The target is a eukaryotic DUF4326 domain-containing protein.

Target sequence: MSVCSIRKKDLNKRGIESFAEWLDRPDSVYIGRRQVYVQGTFNSKWKNPFSVKKYGREGCIQKYREMIVGSELMQDLEELRGKELGCWCFPEKCHGDVLLELLESRRM

Starting nanobody, numbered sequentially along the chain: QVQLVETGGGLVQPGGSLRLSCAASGFDFEFSDFGWARQVPGKGLEWVSYIDQDDDTHYQDSVKGRFTISRDNAKSTVYLQMNSLKPEDTAVYYCATDAGYYGRWQSRLSWGQGTQVTVSS

Predicted structure:
Amino acid sequence: MSVCSIRKKDLNKRGIESFAEWLDRPDSVYIGRRQVYVQGTFNSKWKNPFSVKKYGREGCIQKYREMIVGSELMQDLEELRGKELGCWCFPEKCHGDVLLELLESRRM
Amino acid sequence: QVQLVETGGGLVQPGGSLRLSCAASGFDFEFSDFGWARQVPGKGLEWVSYIDQDDDTHYQDSVKGRFTISRDNAKSTVYLQMNSLKPEDTAVYYCATDAGYYGRWQSRLSWGQGTQVTVSS
């Protein structure tokens, strides 16, 4: 399981033309928010609703951790095992790292 | 249960104004995105305006400068201020949301019942 950038520039370096093409891959999971100017994006159930601008890098991640741990999404965490998690922030630390940590702390 | 209730429609003359309200309940309003769409008789449904949880707004070109979408988290309500109304704005207006945390295979919009706006002499 890993986190990757889905910015068009970064996808193009991998030979992937678009977000939609990346999303069609069987091991891809989008974890971001809808971006109106990027076709095919949607509000993922794994999105971080706490923005870096409002809460800072560390703050938004900590608020995300607190939200996820107390949510029903913990029941769905296993669906992320072995997946490539697509986000806008990679390689910077983001909520994808929280999901990796939570999954790794569970028995397989 | 997600509920959206639109109000504020009616009959207005060209050049007039209306303010639509969308009262929301049954989900985390502050973390949800909202939109307005309209159904013109004899045509398909078309989006009008969209506001995300950070209050970033987007508009269809034909309504830019005339319509303003806004939200009030304290009242769990989304608004559409419609100014300089034209006969072609006549439609049933619907509020919609992607409330909750849905993935691509589970993403579904929830819709209100709609409110009629009629712009006519």

All structures here are models, and every statement about binding is a prediction drawn from them, not a measurement.

## Mutant 1

Changing the nanobody's Phe31 to Asp, Tyr50 to Thr and Asp54 to Lys weakened predicted binding. No reliable pose emerged. Phe31 had rested on the target's Pro49 and Phe50, and Tyr50 on its Arg34 and Val36. Asp54 had paired with target Arg33, which would probably repel a lysine.

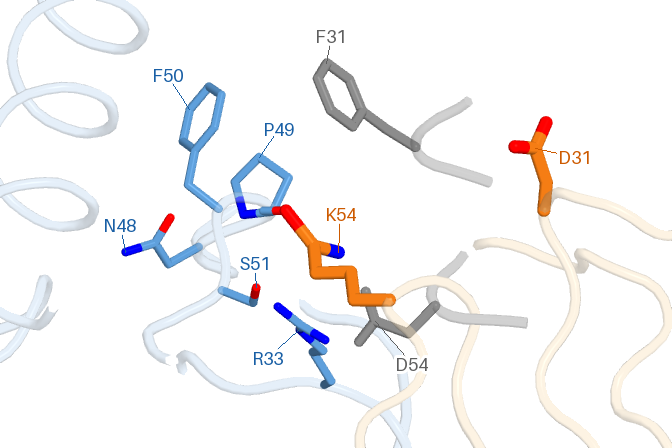
Asp54 to Lys and Phe31 to Asp near target Arg33, Pro49 and Phe50, with old side chains gray, new ones orange and target residues blue. Each close-up shows one of several predicted models, with close polar atoms joined by dashes; a bond that most other predictions lack is treated as absent in the text.

## Mutant 2

With Asp54, Asp98 and Trp105 each changed to Asn, the nanobody was expected to be a weaker binder. Its placement was uncertain, but a neutral amide could not reproduce Asp54's salt bridge to target Arg33. Asp98 had hydrogen-bonded to target Asn43, and Trp105 had lain against target Glu79.

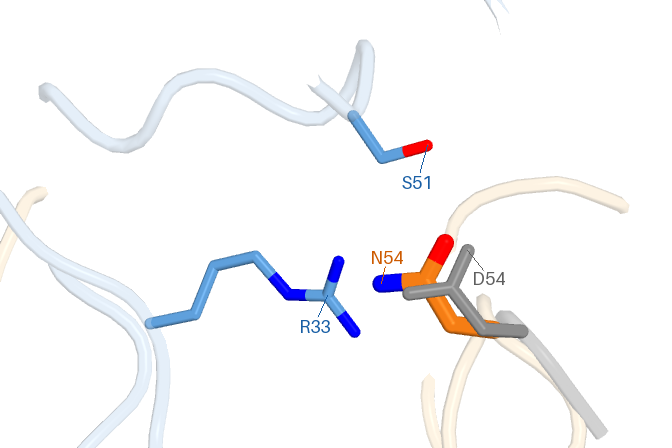
Asp54 to Asn near target Arg33 and Ser51, laid onto the parent's pose.

## Mutant 3

Tyr50 to Asn, Asp54 to Arg and Gly103 to Gln gave weaker predicted binding, with no dependable model. Gly103 had only grazed the target, so the likelier costs were removing Tyr50's ring and setting a positive charge opposite target Arg33.

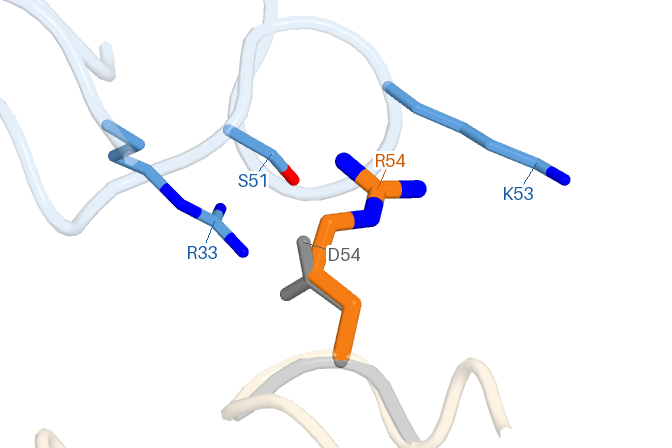
Asp54 to Arg near target Arg33 and Lys53, laid onto the parent's pose.

## Mutant 4

Tyr50 to His, Gln53 to Glu and His58 to Ile made an expected weaker binder. The pose was unresolved. Glutamate cannot donate the hydrogen bond that Gln53 gave the backbone of target Pro49, nor could isoleucine keep His58's bond to target Tyr37.

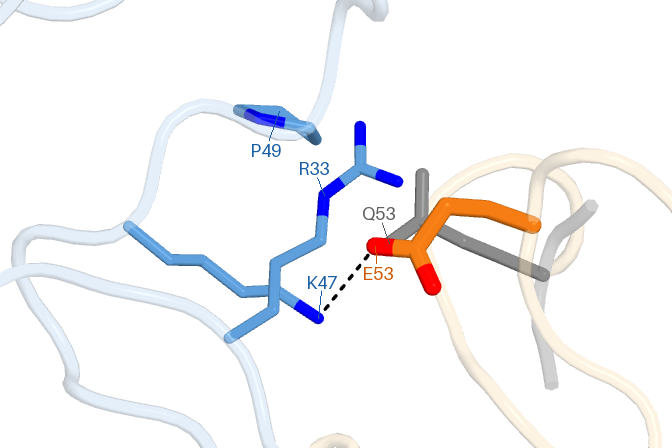
Gln53 to Glu near target Arg33, Lys47 and Pro49.

## Mutant 5

After Gln53 to Asn, Tyr101 to Ile and Tyr102 to Gly, predicted binding was weaker. Both CDR3 tyrosines had been near target Lys45, Tyr101 packing against it. Without a trustworthy pose, their removal could not be separated from the shortening at position 53.

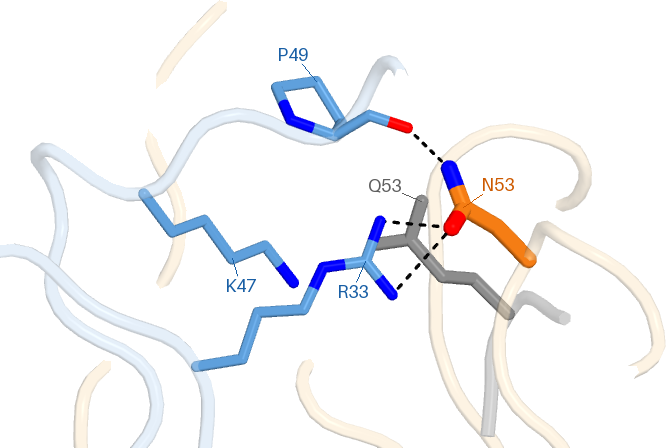
Gln53 to Asn near target Arg33, Lys47 and Pro49.

## Mutant 6

The mutant with Asp98 to Lys, Tyr101 to Leu and Arg104 to Ser was expected to bind more weakly. It could not be placed reliably. Arg104 had made only glancing contacts, but lysine replaced the hydrogen-bond acceptor facing target Asn43 and brought positive charge to an already basic surface.

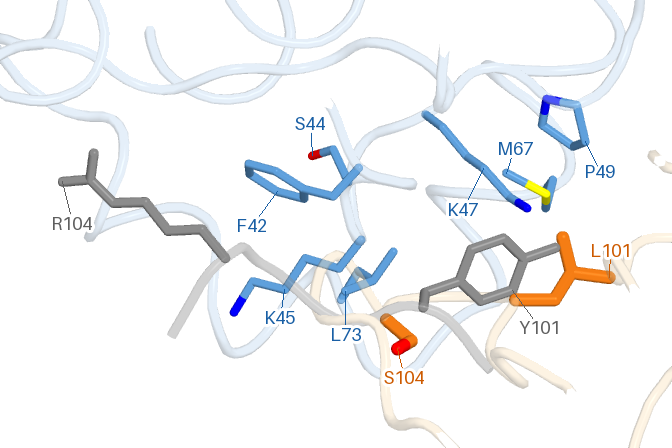
Arg104 to Ser and Tyr101 to Leu near target Phe42 and Lys45, laid onto the parent's pose.

## Mutant 7

Asp52 to Tyr, Gln53 to Asn and His58 to Tyr strengthened predicted binding, and this became the parent sequence. Tyr52 traded a salt bridge with target Arg33 for packing along Arg33 and Arg34 and a hydrogen bond to the Arg34 backbone. The nanobody's Asp56 picked up a bridge to Arg33, perhaps making that trade affordable.

Asn53 kept the bond to target Pro49, while Tyr58 still covered target Val36 and Tyr37, though without His58's hydrogen bond. Framework Trp47 also reached Val36, and Phe31 lost its contacts with target Lys47 and Pro49.

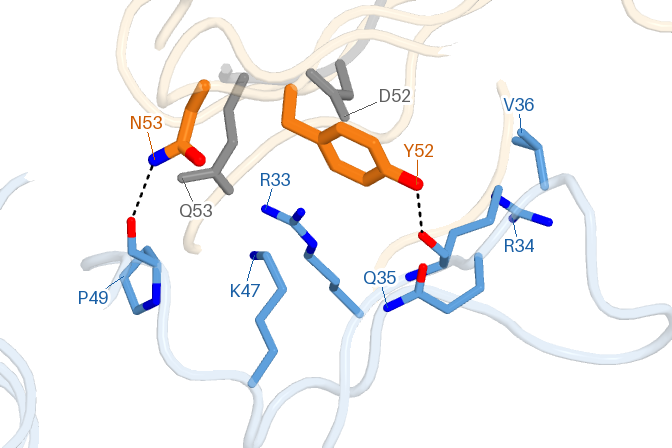
Gln53 to Asn and Asp52 to Tyr near target Arg33, Arg34 and Pro49.

## Mutant 8

Predicted binding was weaker with Tyr58 to Leu, Asp98 to Gln and Arg104 to Ala. The pose moved, and Leu58 scarcely reached target Val36 and Tyr37. Gln98 offered only a hydrogen bond where Asp98 now had a salt bridge to target Arg34. Ala104 abandoned the arginine's contacts with target Glu72, Gln75 and Asp76, including another salt bridge.

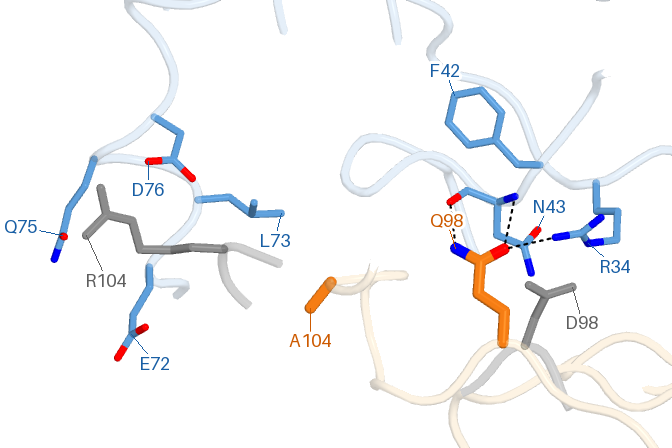
Asp98 to Gln and Arg104 to Ala near target Arg34, Asn43 and Asp76.

## Mutant 9

Asp54 to Glu, Tyr58 to Phe and Leu109 to Gly yielded an expected weaker binder. In a shifted pose, Glu54 lost both the bridge to target Arg33 and the hydrogen bond to target Ser51, suggesting that length mattered as well as charge. Phe58 preserved the ring packing, but Gly109 gave up the leucine's contact with target Arg34.

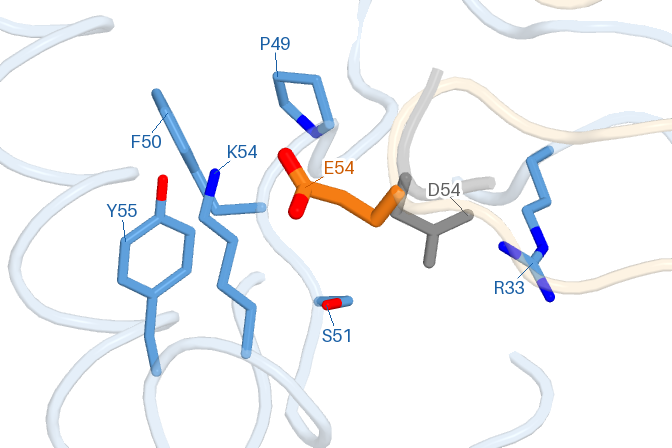
Asp54 to Glu near target Arg33, Phe50 and Ser51.

## Mutant 10

Tyr52 to Ser, Asn53 to Phe and Asp54 to Tyr made predicted binding far weaker. No convincing pose remained. Together they removed the CDR2 side chains that had held target Arg33, Arg34, Pro49 and Ser51, and the new rings probably could not replace those polar bonds.

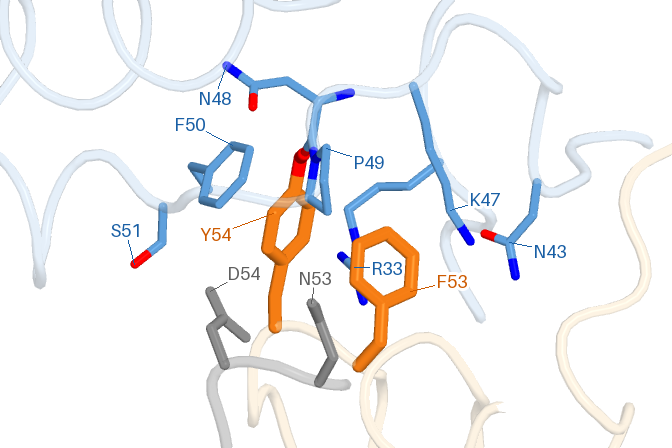
Asp54 to Tyr and Asn53 to Phe near target Arg33, Pro49 and Ser51.

## Mutant 11

Carrying Tyr52 to Ile, Asp98 to Phe and Tyr101 to Ile, the nanobody was expected to be a much weaker binder. The complex was poorly defined. Tyr101 had been marginal, but Tyr52's hydrogen bond and Asp98's salt bridge both went to target Arg34, and nonpolar side chains could supply neither.

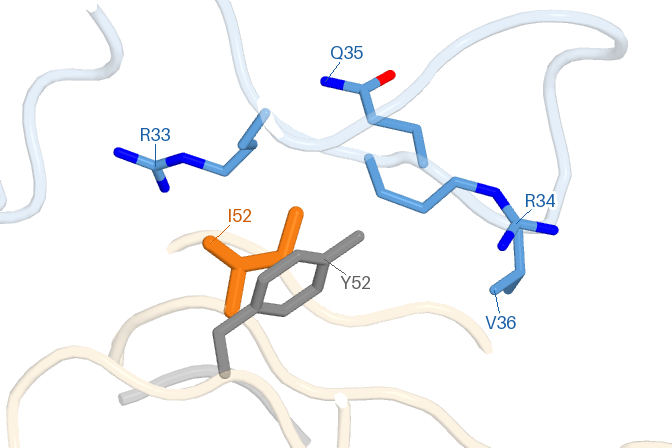
Tyr52 to Ile near target Arg33, Arg34 and Val36.

## Mutant 12

Tyr50 to Arg, Asp54 to Glu and Tyr101 to Arg left predicted binding far weaker. With no reliable pose, the cause was uncertain. Arg50 plausibly put like charges together at target Arg34, and Glu54 had already missed target Arg33 in mutant 9.

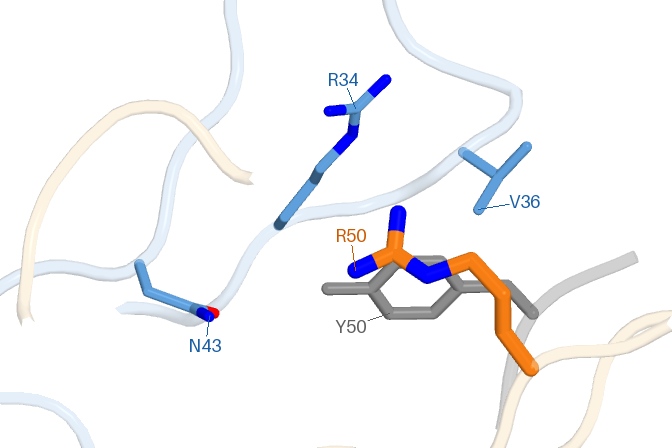
Tyr50 to Arg near target Arg34 and Val36.

## Mutant 13

Gly103 to Tyr, Arg104 to Asn and Leu109 to Tyr produced an expected weaker binder. Tyr109 added a hydrogen bond to target Arg34, but Tyr103 found no lasting partner and Asn104 lost the bridge to target Asp76. As the pose shifted, Trp47 came off target Val36 and Tyr50 off Arg34.

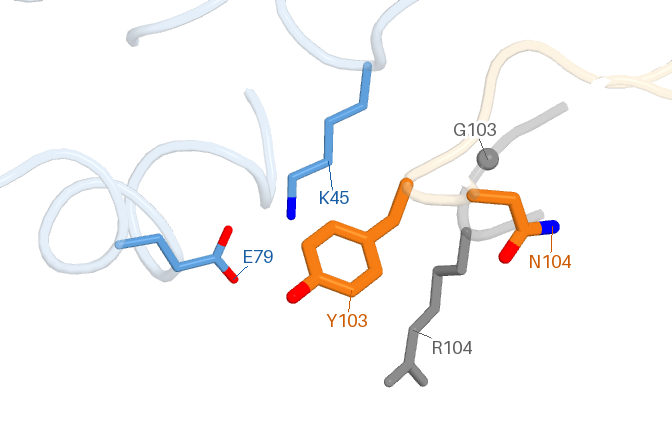
Arg104 to Asn and Gly103 to Tyr with target Lys45 and Glu79, the parent laid onto the new pose.

## Mutant 14

With Phe31 to Tyr, Gly100 to Tyr and Trp105 to Pro, predicted binding was stronger, and all three entered the parent sequence. Tyr31 simply kept the contact with target Phe50. Two barely engaged positions gained packing in an adjusted pose: Tyr100 on target Pro49 and Met67, and Pro105 on target Lys45 and Leu73. Tyr102 also reached Met67, so better nonpolar coverage by CDR3 was the likely benefit.

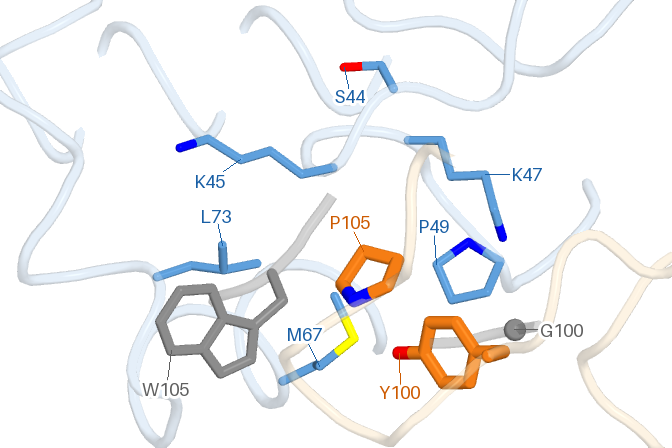
Trp105 to Pro and Gly100 to Tyr near target Lys45, Pro49, Met67 and Leu73, the previous parent laid onto the new pose.

## Mutant 15

Asp54 to Tyr, Pro105 to Tyr and Leu109 to Gln weakened predicted binding. Tyr54 packed on target Arg33 without pairing with its charge, and Asp56's bridge there disappeared too. Tyr105 missed target Leu73, and Gln109 only brushed target Arg34. New polar contacts, including the nanobody's Asp33 to Arg33, apparently did not compensate.

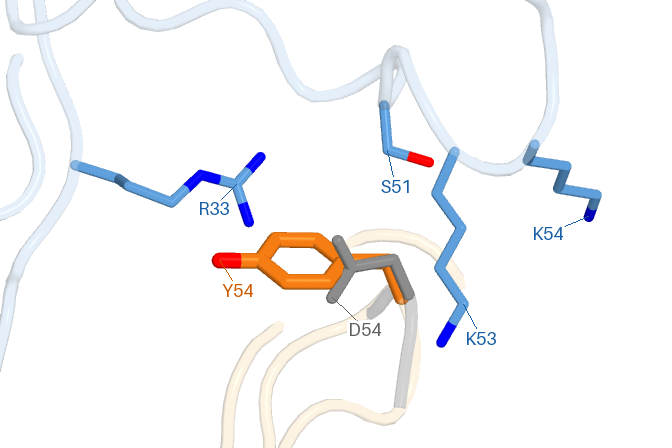
Asp54 to Tyr near target Arg33, Ser51 and Lys53.

## Mutant 16

The combination of Asp54 to Ala, Asp98 to Glu and Ser107 to Tyr was expected to bind far more weakly. Glu98 retained the bridge to target Arg34, and Tyr107 added packing on target Ser44 and Lys45. Suspicion therefore fell on Ala54, which lost the bridge to target Arg33 and hardly touched Ser51 or Lys53, although Trp47 also left target Val36.

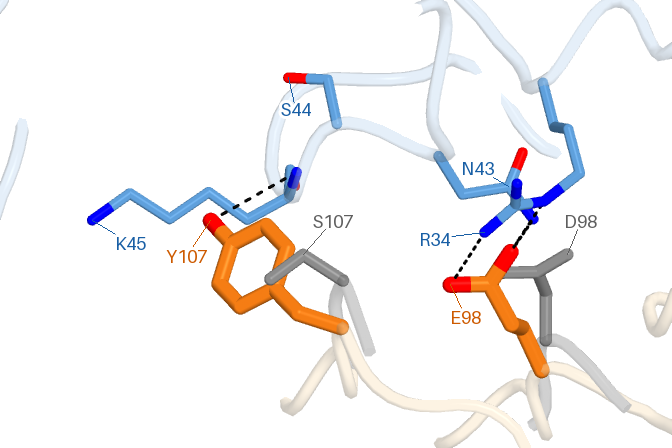
Asp98 to Glu and Ser107 to Tyr near target Arg34, Asn43 and Lys45.

## Mutant 17

Tyr101 to Arg, Tyr102 to Leu and Gln106 to Pro gave an expected stronger binder, which became the parent sequence. Leu102 touched target Pro49 and Phe50 as well as Met67. Pro106 settled against target Asn43, Ser44 and Lys45, where glutamine had barely reached, and may have stiffened the loop. The nanobody's Asp33 gained a bridge to target Lys47. Position 101 had no persistent contact before or after.

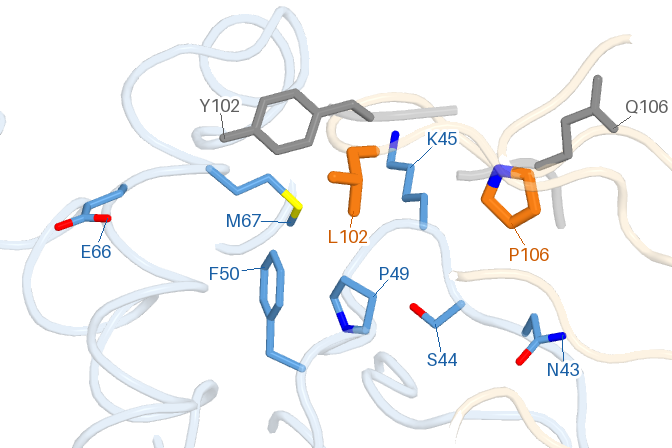
Tyr102 to Leu and Gln106 to Pro near target Asn43, Lys45, Phe50 and Met67.

## Mutant 18

Returning Tyr52 to Asp, Tyr58 to His and Pro106 to Gln made predicted binding much weaker. His58 recovered its hydrogen bond to target Tyr37, but Asp52 made no lasting contact, and Gln106 lost the proline's packing. Asp33's bridge to target Lys47 also went. The added polar bonds seemed a poor exchange for close packing.

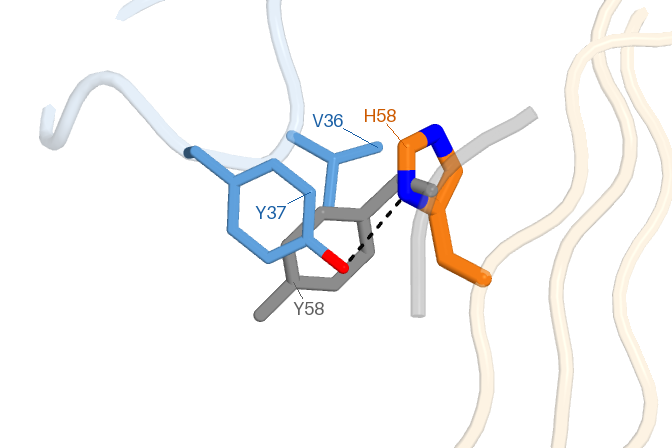
Tyr58 to His near target Val36 and Tyr37.

## What the predictions favor

The best design was mutant 17, which combined the mutations of mutants 7, 14 and 17 and was expected to be a far stronger binder than the starting nanobody.

Final sequence: QVQLVETGGGLVQPGGSLRLSCAASGFDFEYSDFGWARQVPGKGLEWVSYIYNDDDTYYQDSVKGRFTISRDNAKSTVYLQMNSLKPEDTAVYYCATDAYRLGRPPSRLSWGQGTQVTVSS

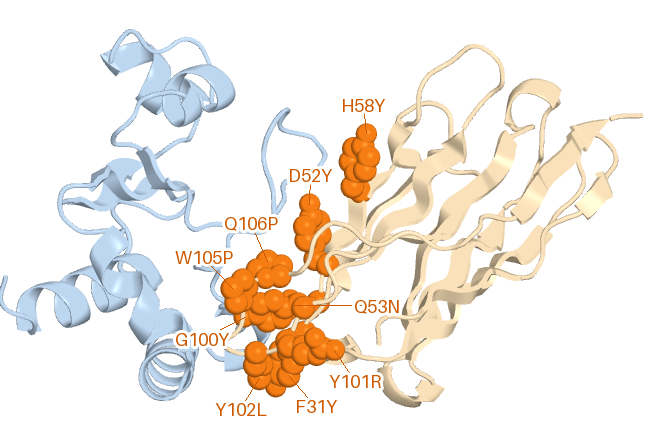
The final complex, with the target pale blue, the nanobody pale orange and side chains differing from the start as orange spheres.

Because mutations always came in groups, no single residue's contribution was established. Overall, the predictions favored acidic side chains against the target's basic residues: Asp54 and Asp56 at Arg33, Asp98 at Arg34, and Asp33 at Lys47. Arg104 supplied the opposite charge at target Glu72.

They also favored aromatic rings at nanobody positions 50, 52 and 58, covering the target from Arg33 to Tyr37, and an amide at 53 for the backbone of target Pro49. Tyr31, Tyr100 and Leu102 shared the nonpolar patch of target Pro49, Phe50 and Met67, while prolines at 105 and 106 fitted against target Asn43 to Lys45 and Leu73.

The predictions argued against positive charge facing the target's arginines, removing the CDR2 rings and shortening Arg104. Above all, they argued for keeping Asp54: every mutant that replaced it, even with glutamate, was expected to be a weaker binder.